A binder for this site on a putative glutathione S-transferase from Alphaproteobacteria faces a mixed chemical problem. Methionine and phenylalanine side chains offer nonpolar surface, but they lie beside basic residues and a loop with exposed backbone groups. The binder must cover the oily patches while accommodating their polar neighbours.

The target sequence is: MTYTLYAAPGACSRVPMMALEEAGADFDVELVRFMRGAHRAPDFLALNPAGKVPVLVTPDGPLTENVAIATYLAGRHPGLLPDLSDPYEAARITANLAYVSSTLHPIVTRIRMPMFMADGDAAQGSVREKAMEMMRMHATTVDAALGAGPWWYGDDWSVQDAYVYWVWFRITGAGFPGEDYPAWAAHAARMEARASVQRALARDARLQAMLENEGLAVPMR

The starting design, an 87-residue helical minibinder, is: GDDDDEDLEALYERLVEFNQALTAALRRREERGEEPDDEEDEALFEPDDEELDILARLMRDPETLMAMSERFRKVVFRQLRRGARRR

Folding the sequences together gives this model.
Amino acid sequence: MTYTLYAAPGACSRVPMMALEEAGADFDVELVRFMRGAHRAPDFLALNPAGKVPVLVTPDGPLTENVAIATYLAGRHPGLLPDLSDPYEAARITANLAYVSSTLHPIVTRIRMPMFMADGDAAQGSVREKAMEMMRMHATTVDAALGAGPWWYGDDWSVQDAYVYWVWFRITGAGFPGEDYPAWAAHAARMEARASVQRALARDARLQAMLENEGLAVPMR
Amino acid sequence: GDDDDEDLEALYERLVEFNQALTAALRRREERGEEPDDEEDEALFEPDDEELDILARLMRDPETLMAMSERFRKVVFRQLRRGARRR
Repeated sequence: MTYTLYAAPGACSRVPMMALEEAGADFDVELVRFMRGAHRAPDFLALNPAGKVPVLVTPDGPLTENVAIATYLAGRHPGLLPDLSDPYEAARITANLAYVSSTLHPIVTRIRMPMFMADGDAAQGSVREKAMEMMRMHATTVDAALGAGPWWYGDDWSVQDAYVYWVWFRITGAGFPGEDYPAWAAHAARMEARASVQRALARDARLQAMLENEGLAVPMR
Repeated sequence: GDDDDEDLEALYERLVEFNQALTAALRRREERGEEPDDEEDEALFEPDDEELDILARLMRDPETLMAMSERFRKVVFRQLRRGARRR
């Protein structure tokens, strides 16, 4: 069984990349060259009308959105999410993924791309400052959740950890004071020590190197 | 059509050249402990009116913006503002 993951270095496509490596799945990675408009090409828009990564092409068809991709992969590969057979527990697991996708991820964007919300340097600085403030509040919650186990759900790793780690990667790369959140910092170190994560980061680094060779690279962080 | 595709591809080639030149300039200034130089960086990329029209559309695409460095975006937005004032 072979998947194709459409990705860009440092983007949230890193989350399914970690999930696929953890599952031991056979997959190819296709680099989407945003600087060349590849995301607006008709063939890519046929896979995702929103023009975004990730896109996971599966035997059943293309999928978008990290929550949906995580849920799909967990249904096909053991060990990616806790047991989903109980409707209430499945809903709680979905709520945790949705917290990352609908609450944390937009704050990441406001920190990194304040021009989406405001014109002018002063207004953009204010957007970023408020987003940093909001992220500090949520980081207290994330730090507390992580402080009890090695992973979000305890002894067993899941895609929840991959998505929370991706948030960490993006905010600390943008100046967020991660040292104030020791459990989250320790979790990030455990992620970086995990063999499946190392393989995913190596794949992402190769995408970065491809962009560097083509003159399209920017810092990944 | 076909002319629009060629104009867009030509602009992409210029943007690649700009990104390479800007990256090199930033590395040199970092090594010397120097501050960014707006006039030097703007001289690396001076779009004409047709290019400005295409750029205005590209710079409204969030996914394209995320693929650019902060300095790259600053220079292009400044060129767009200059072009708008001249019109």

All structures and binding changes described here are computed rather than measured. Each trial makes substitutions in the best design so far, called the baseline, and is compared with it.

## Trial 1: E9W and R73V

Introducing E9W and R73V into the binder decreases its predicted affinity. In helix 1, Glu9 forms a salt bridge with target Arg36, whereas tryptophan finds no lasting partner. In helix 5, Arg73 lies against target Met113 and Met115, but the shorter valine reaches only Met115. Lost charge pairing and lost reach may both contribute, and the starting design remains the baseline.

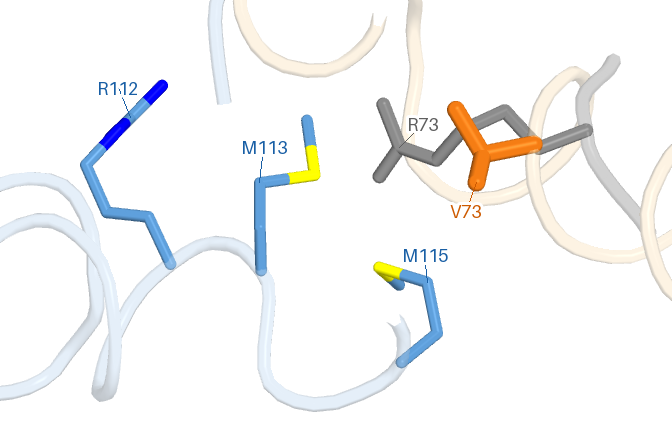
R73V near target Arg112, Met113 and Met115, with the old side chain gray, the new one orange and target residues blue. The close-ups each come from a single predicted structure, whose polar contacts are dashed; the discussion ignores those that don't recur across predictions.

## Trial 2: E9D, Y12W and S69W

The predicted affinity conferred by E9D, Y12W and S69W trails that of the baseline. Binder Trp12 preserves the helix 1 contacts with target Met35 and Arg36, and loop residue Trp69 adds target Pro219 to an existing contact with Val218. Asp9, however, loses the salt bridge to Arg36, suggesting that the acid needs glutamate's length. The set is discarded.

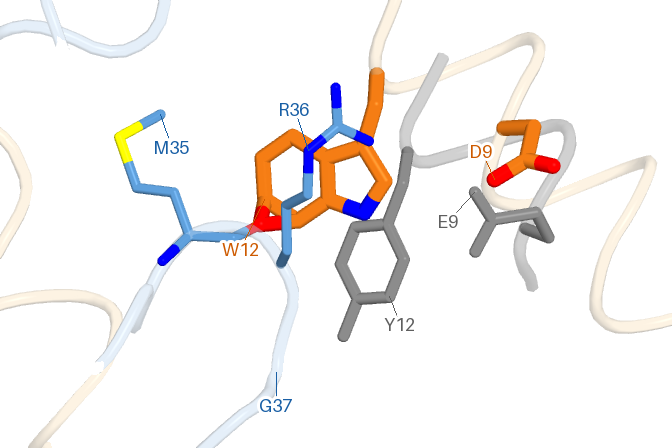
Y12W and E9D beside target Met35, Arg36 and Gly37.

## Trial 3: Y12H and M68L

When introduced into this binder, Y12H and M68L impair modelled binding. His12 hydrogen-bonds to the backbone of target Met35 but gives up tyrosine's packing against that residue. Loop residue Leu68 still meets Met35, while binder Phe72 loses it and the Glu9 salt bridge breaks. The new hydrogen bond apparently cannot repay these losses, so the baseline stands.

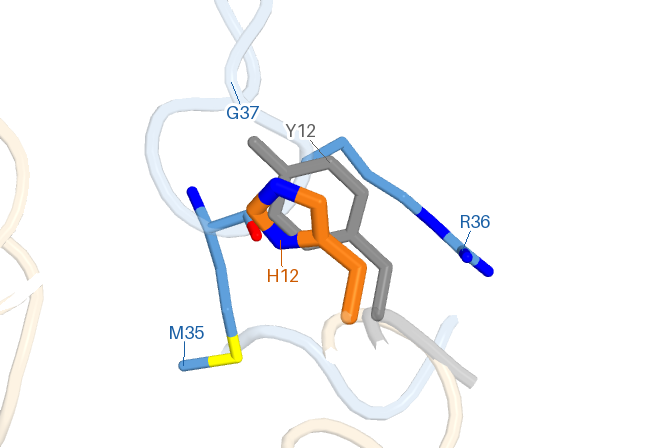
Y12H beside target Met35, Arg36 and Gly37.

## Trial 4: E63M, R71Q and R85E

Against the baseline, E63M, R71Q and R85E are predicted to make a better binder. In helix 4, Met63 meets the same target residues as the glutamate: Phe34, His39 and Lys52. A nonpolar chain plausibly suits the rings better and costs less to remove from water. Positions 71 and 85, in helix 5, lie off the interface, but their substitutions make the binder more negative, which could help near a basic site. All three are carried forward.

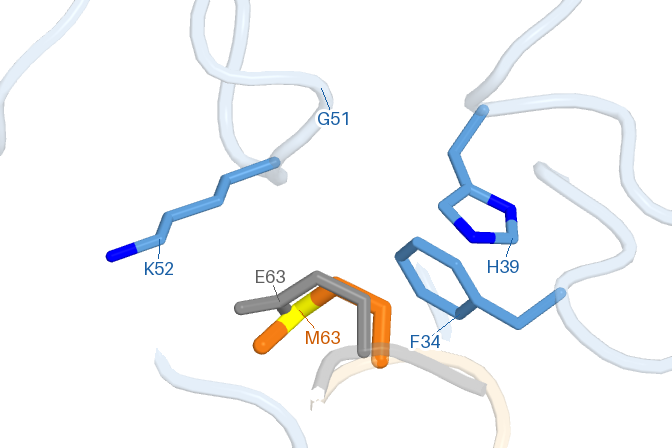
E63M among target Phe34, His39, Gly51 and Lys52.

## Trial 5: N19A and M63D

Introducing N19A and M63D sharply decreases predicted affinity. In the baseline, Asn19 of helix 1 hydrogen-bonds to the backbone of target Gly215 and Ala217, which an alanine side chain cannot do. Asp63 would put a short, charged group beside target Phe34. The variant cannot be placed reliably on the target, so both explanations are conjectures. Neither substitution is kept.

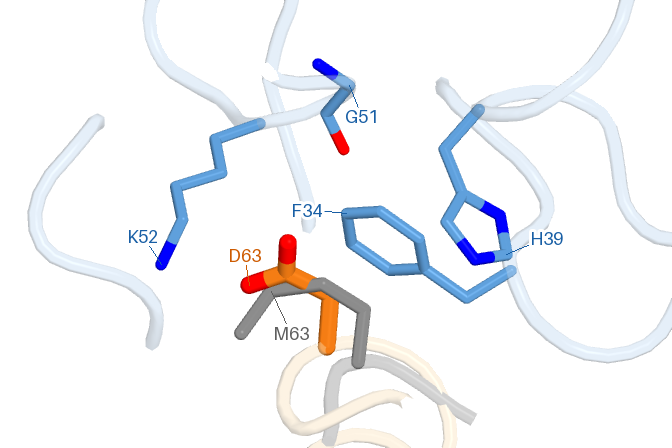
M63D with target Phe34, His39 and Lys52.

## Trial 6: D7A, I54V and T64I

The computed affinity conferred by D7A, I54V and T64I roughly equals that of the baseline, which stays in place. Binder positions 7 and 54, in helices 1 and 3, do not engage the target. In helix 4, Thr64 grazes target Phe34 and His39, and isoleucine settles more fully against His39. Meanwhile, binder Val16 loses target Leu216 and binder Ala67 loses Phe34, so gains and losses may cancel.

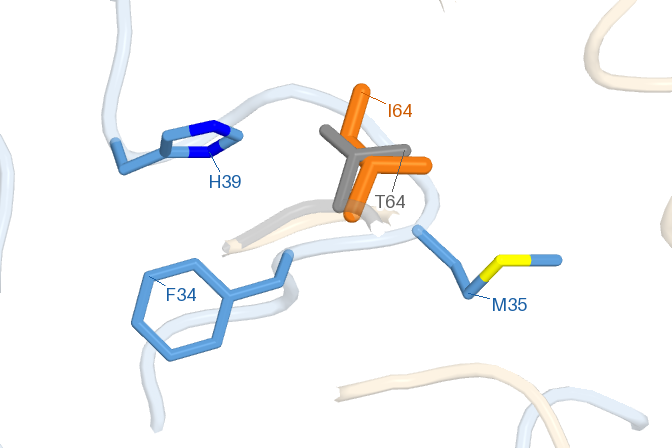
T64I beside target Phe34, Met35 and His39.

## Trial 7: N19T and F72H

In this binder, N19T and F72H impair predicted binding. Thr19 touches target Leu216 but forfeits asparagine's backbone hydrogen bonds, while His72 in helix 5 retains contact with target Met35. Binder Gln20 gains a hydrogen bond to the backbone of target Glu214, yet Glu9 and Glu13 lose their salt bridges to target Arg36. The pattern suggests a less favorable seating of helix 1, and the pair is dropped.

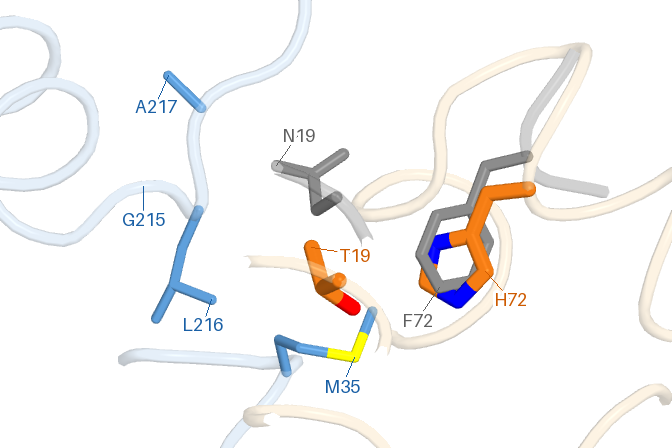
N19T and F72H with target Met35, Gly215, Leu216 and Ala217.

## Trial 8: V16A and I54V

Relative to the baseline, V16A and I54V are predicted to give a stronger binder. Val16 in helix 1 rests against target Gly215 and Leu216, whereas alanine only skims them and Glu214. Binder position 54 remains outside the interface. Because I54V also appears in the neutral sixth trial, V16A is the likelier cause, though it is not isolated. The contacts do not explain the gain; a smaller residue may ease crowding. Both substitutions join the baseline.

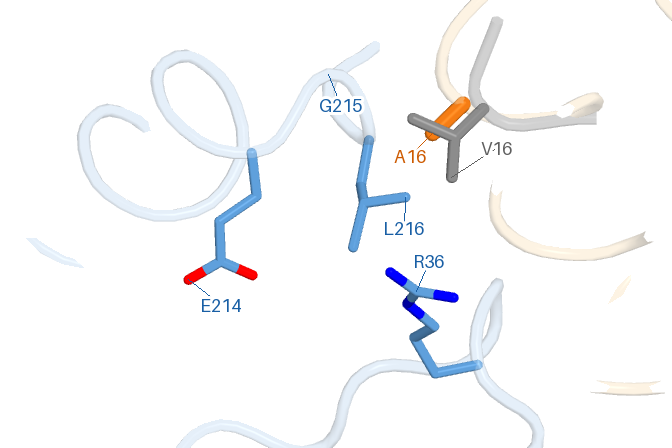
V16A beside target Glu214, Gly215 and Leu216.

## Trial 9: E9K and L65F

Introducing E9K and L65F greatly lowers computed affinity. Leu65 in helix 4 contacts target Phe116, and phenylalanine extends that contact to Met113 and Met115. Binder Lys9, however, replaces a salt bridge to target Arg36 with a like charge. The reversal may outweigh the added packing, or the larger ring may itself fit poorly. The baseline is unchanged.

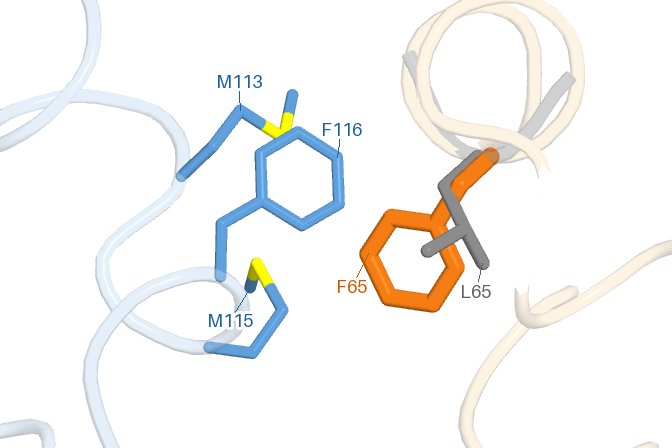
L65F beside target Met113, Met115 and Phe116.

## Trial 10: E9R, E13L and A67R

The predicted affinity with E9R, E13L and A67R falls far below that of the baseline. The helix 1 substitutions remove the acids facing target Arg36, and neither replacement engages the target. In helix 4, Ala67 fits against target Phe34 and Met35; arginine keeps Phe34 and hydrogen-bonds to the backbone of target Pro9, but leaves Met35. Added positive charge near a basic surface is a plausible cause, and the set is rejected.

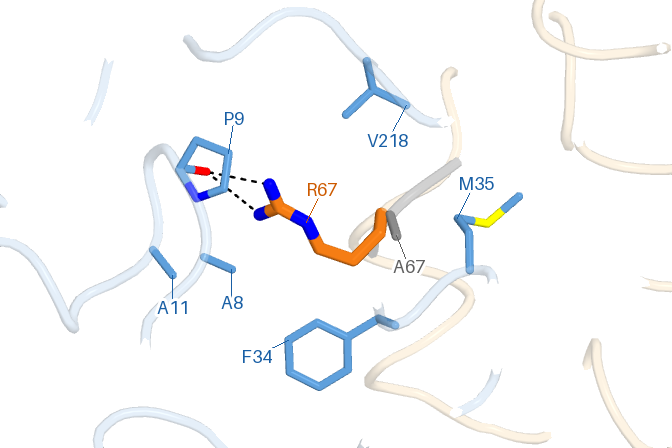
A67R among target Pro9, Phe34, Met35 and Val218.

## Trial 11: Y12Q, L15V and F72A

Together, Y12Q, L15V and F72A severely impair modelled binding. Gln12 gains hydrogen bonds to target Arg40 and the Met35 backbone. Val15 in helix 1 only brushes Met35, as leucine does, and Ala72 no longer reaches it. Elsewhere, binder Asn19 loses its backbone hydrogen bonds and Met66 separates from target Phe116. Local gains seem to come at the expense of the wider fit, so nothing is retained.

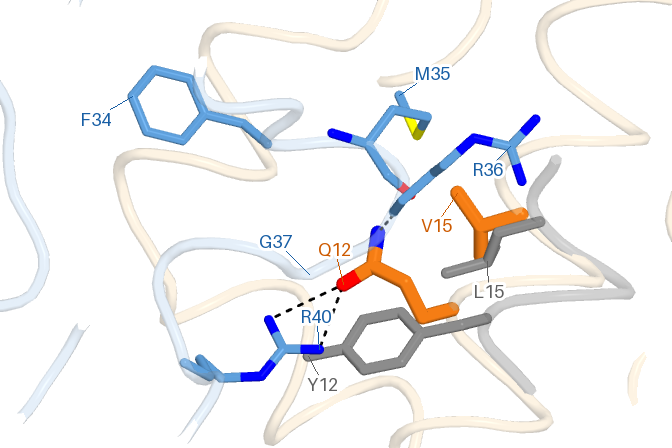
Y12Q and L15V near target Met35, Arg36, Gly37 and Arg40, with the old binder superimposed on the new pose.

## Trial 12: Y12E and M68K

Against the baseline, Y12E and M68K are predicted to leave a much poorer binder. Binder Tyr12 and Met68 both cover target Met35, and charged replacements would be costly to bury against its nonpolar side chain. This reading rests on the old contacts alone, since no dependable bound arrangement emerges. The baseline stands.

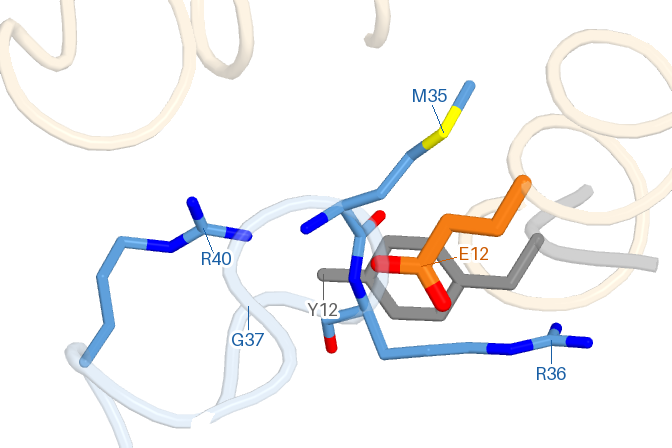
Y12E with target Met35, Arg36, Gly37 and Arg40.

## Trial 13: T64I and F72Q

Introducing T64I and F72Q increases predicted affinity. Ile64 turns threonine's glancing contacts with target Met35 and His39 into firmer packing. Gln72 gives up phenylalanine's contact with Met35 and lightly touches target Val218, so isoleucine may be taking over coverage of Met35. Yet T64I brings no net gain with its partners in the sixth trial, and the benefit may depend on F72Q or the altered background. Both substitutions are carried forward.

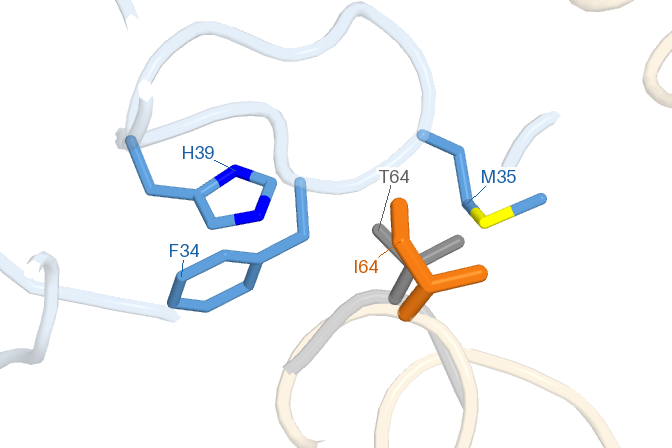
T64I beside target Phe34, Met35 and His39.

## Trial 14: L65F, A67V and Q72G

The modelled affinity conferred by L65F, A67V and Q72G trails the baseline by a wide margin. Phe65 keeps target Phe116, while Gly72 falls out of contact and may weaken helix 5. Val67 leaves target Phe34 and Met35 for Ala217 and a backbone-to-backbone hydrogen bond with Val218. Binder Tyr12 and Asn19 lose their bonds to target Gly37 and Ala217, respectively, suggesting that added bulk shifts the interface. The set is discarded.

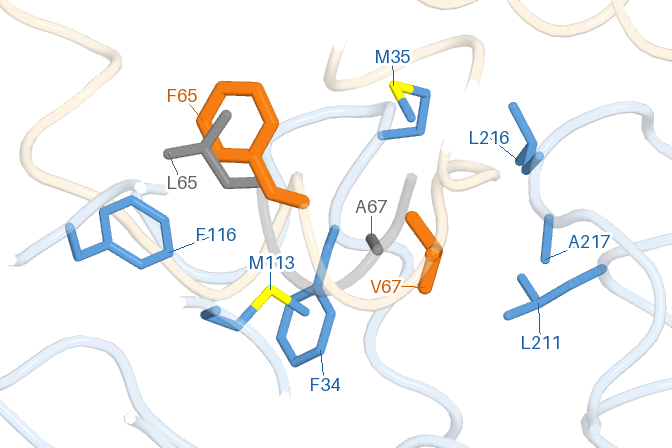
A67V and L65F among target Phe34, Met35, Phe116 and Ala217.

## Trial 15: Y12D and S69Y

When introduced together, Y12D and S69Y strongly impair predicted binding. Tyr12 spans target Met35, Arg36 and Gly37 and hydrogen-bonds to the Gly37 backbone. Aspartate trades all this for a salt bridge to Arg36, while binder Glu13 loses its own. Tyr69 simply retains serine's contact with target Val218. Charge pairing appears a poor substitute for the broad ring, and neither substitution is kept.

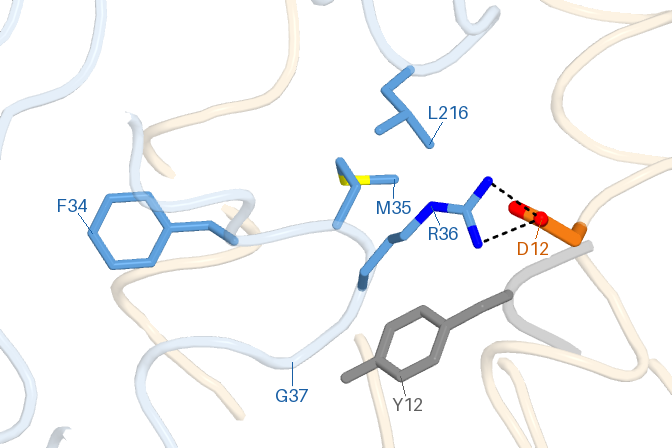
Y12D beside target Met35, Arg36 and Gly37.

## Trial 16: N19Q and L65I

Compared with the baseline, N19Q and L65I are expected to give a poorer binder. Gln19 has the same amide as asparagine and touches target Gly215, but the backbone hydrogen bonds disappear, probably because the extra methylene misplaces that amide. Ile65 keeps target Phe116 and gains Met115, which binder Arg73 loses. The pair is dropped.

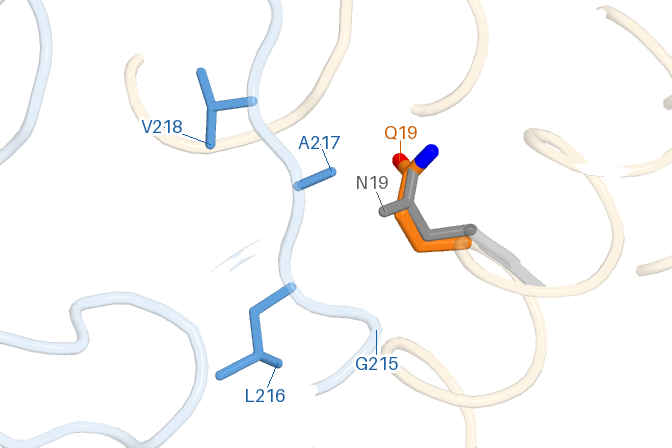
N19Q beside target Gly215, Leu216, Ala217 and Val218.

## Trial 17: Y12A, D61E and Q72L

Introducing Y12A, D61E and Q72L greatly decreases predicted affinity. Loop residue Glu61 preserves aspartate's hydrogen bond to target His39 and salt bridge to Arg40, and Leu72 merely grazes target Met35. Ala12 retains only a faint contact with target Arg36, and binder Ile64 loses Met35. Removal of the tyrosine ring is the likeliest cause, consistent with the other variants at position 12. The baseline holds.

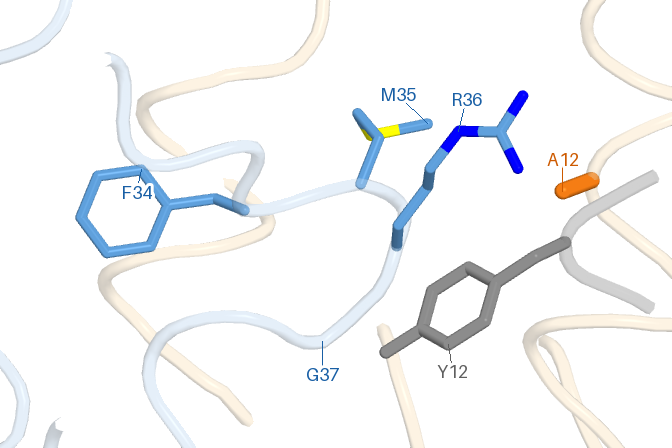
Y12A beside target Phe34, Met35, Arg36 and Gly37.

## Trial 18: I64N, L65Y and M68A

The computed affinity with I64N, L65Y and M68A lies far below that of the baseline. Binder Ile64 and Met68 cover target Met35, and Leu65 meets target Phe116. Making these residues more polar or smaller probably erodes the nonpolar face of helix 4 and its following loop, although the modelled complex is too uncertain to assign new contacts. None is kept.

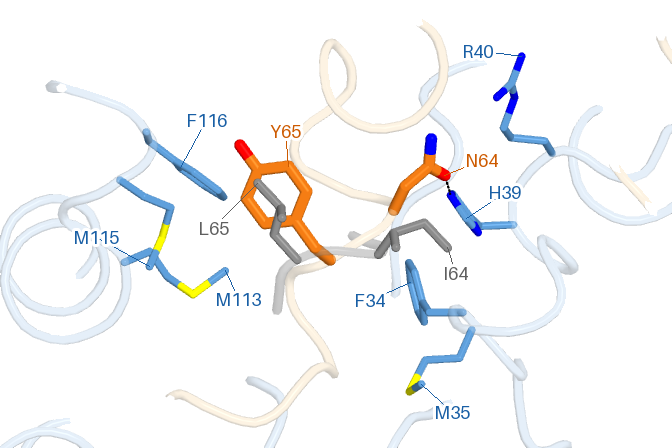
L65Y and I64N with target Met35, His39, Met113 and Phe116.

## The resulting design

The best design comes from trial 13 and carries V16A, I54V, E63M, T64I, R71Q, F72Q and R85E. It is predicted to bind far better than the starting design, with a confidently modelled interface.

Its sequence is: GDDDDEDLEALYERLAEFNQALTAALRRREERGEEPDDEEDEALFEPDDEELDVLARLMRDPMILMAMSEQQRKVVFRQLRRGAERR

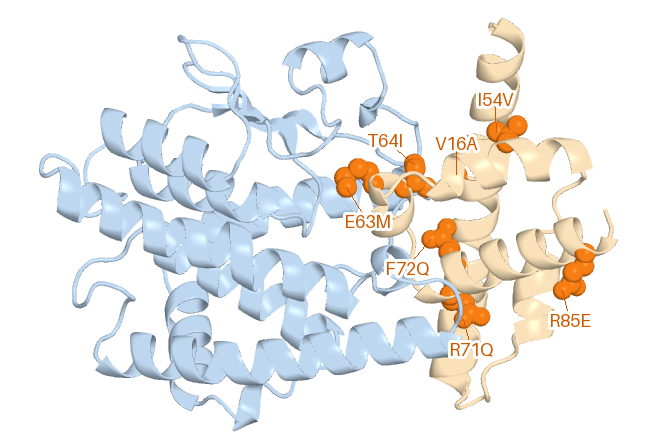
The final complex, with the target pale blue, the binder pale orange and side chains that differ from the start as orange spheres.

Because the substitutions come in groups, preferences at single positions remain inferences. In binder helix 1, the predictions favor Tyr12 lying across target Met35 to Gly37, and Asn19 bonding to the backbone of target Gly215 and Ala217. Every variant replacing either scores below its baseline. They also favor a small residue at binder position 16 and glutamates at 9 and 13 near target Arg36, although only Glu13 holds a salt bridge in the final model.

Around binder helix 4, the favored arrangement is an acid at 61 for target His39 and Arg40, followed by a nonpolar face. Binder Met63, Ile64, the small Ala67 and Met68 cover the target's Phe34, Met35 and His39 patch. Binder Pro62, Leu65 and Met66 meet target Phe116, while the long Arg73 reaches target Met113 and Met115.

The predictions argue against positive charge near target Arg36, extra bulk at binder positions 65 and 67, and charged or polar residues in the nonpolar face. Above all, they favor preserving the tyrosine packing and the hydrogen bonds to the target's backbone over adding new contacts at their expense.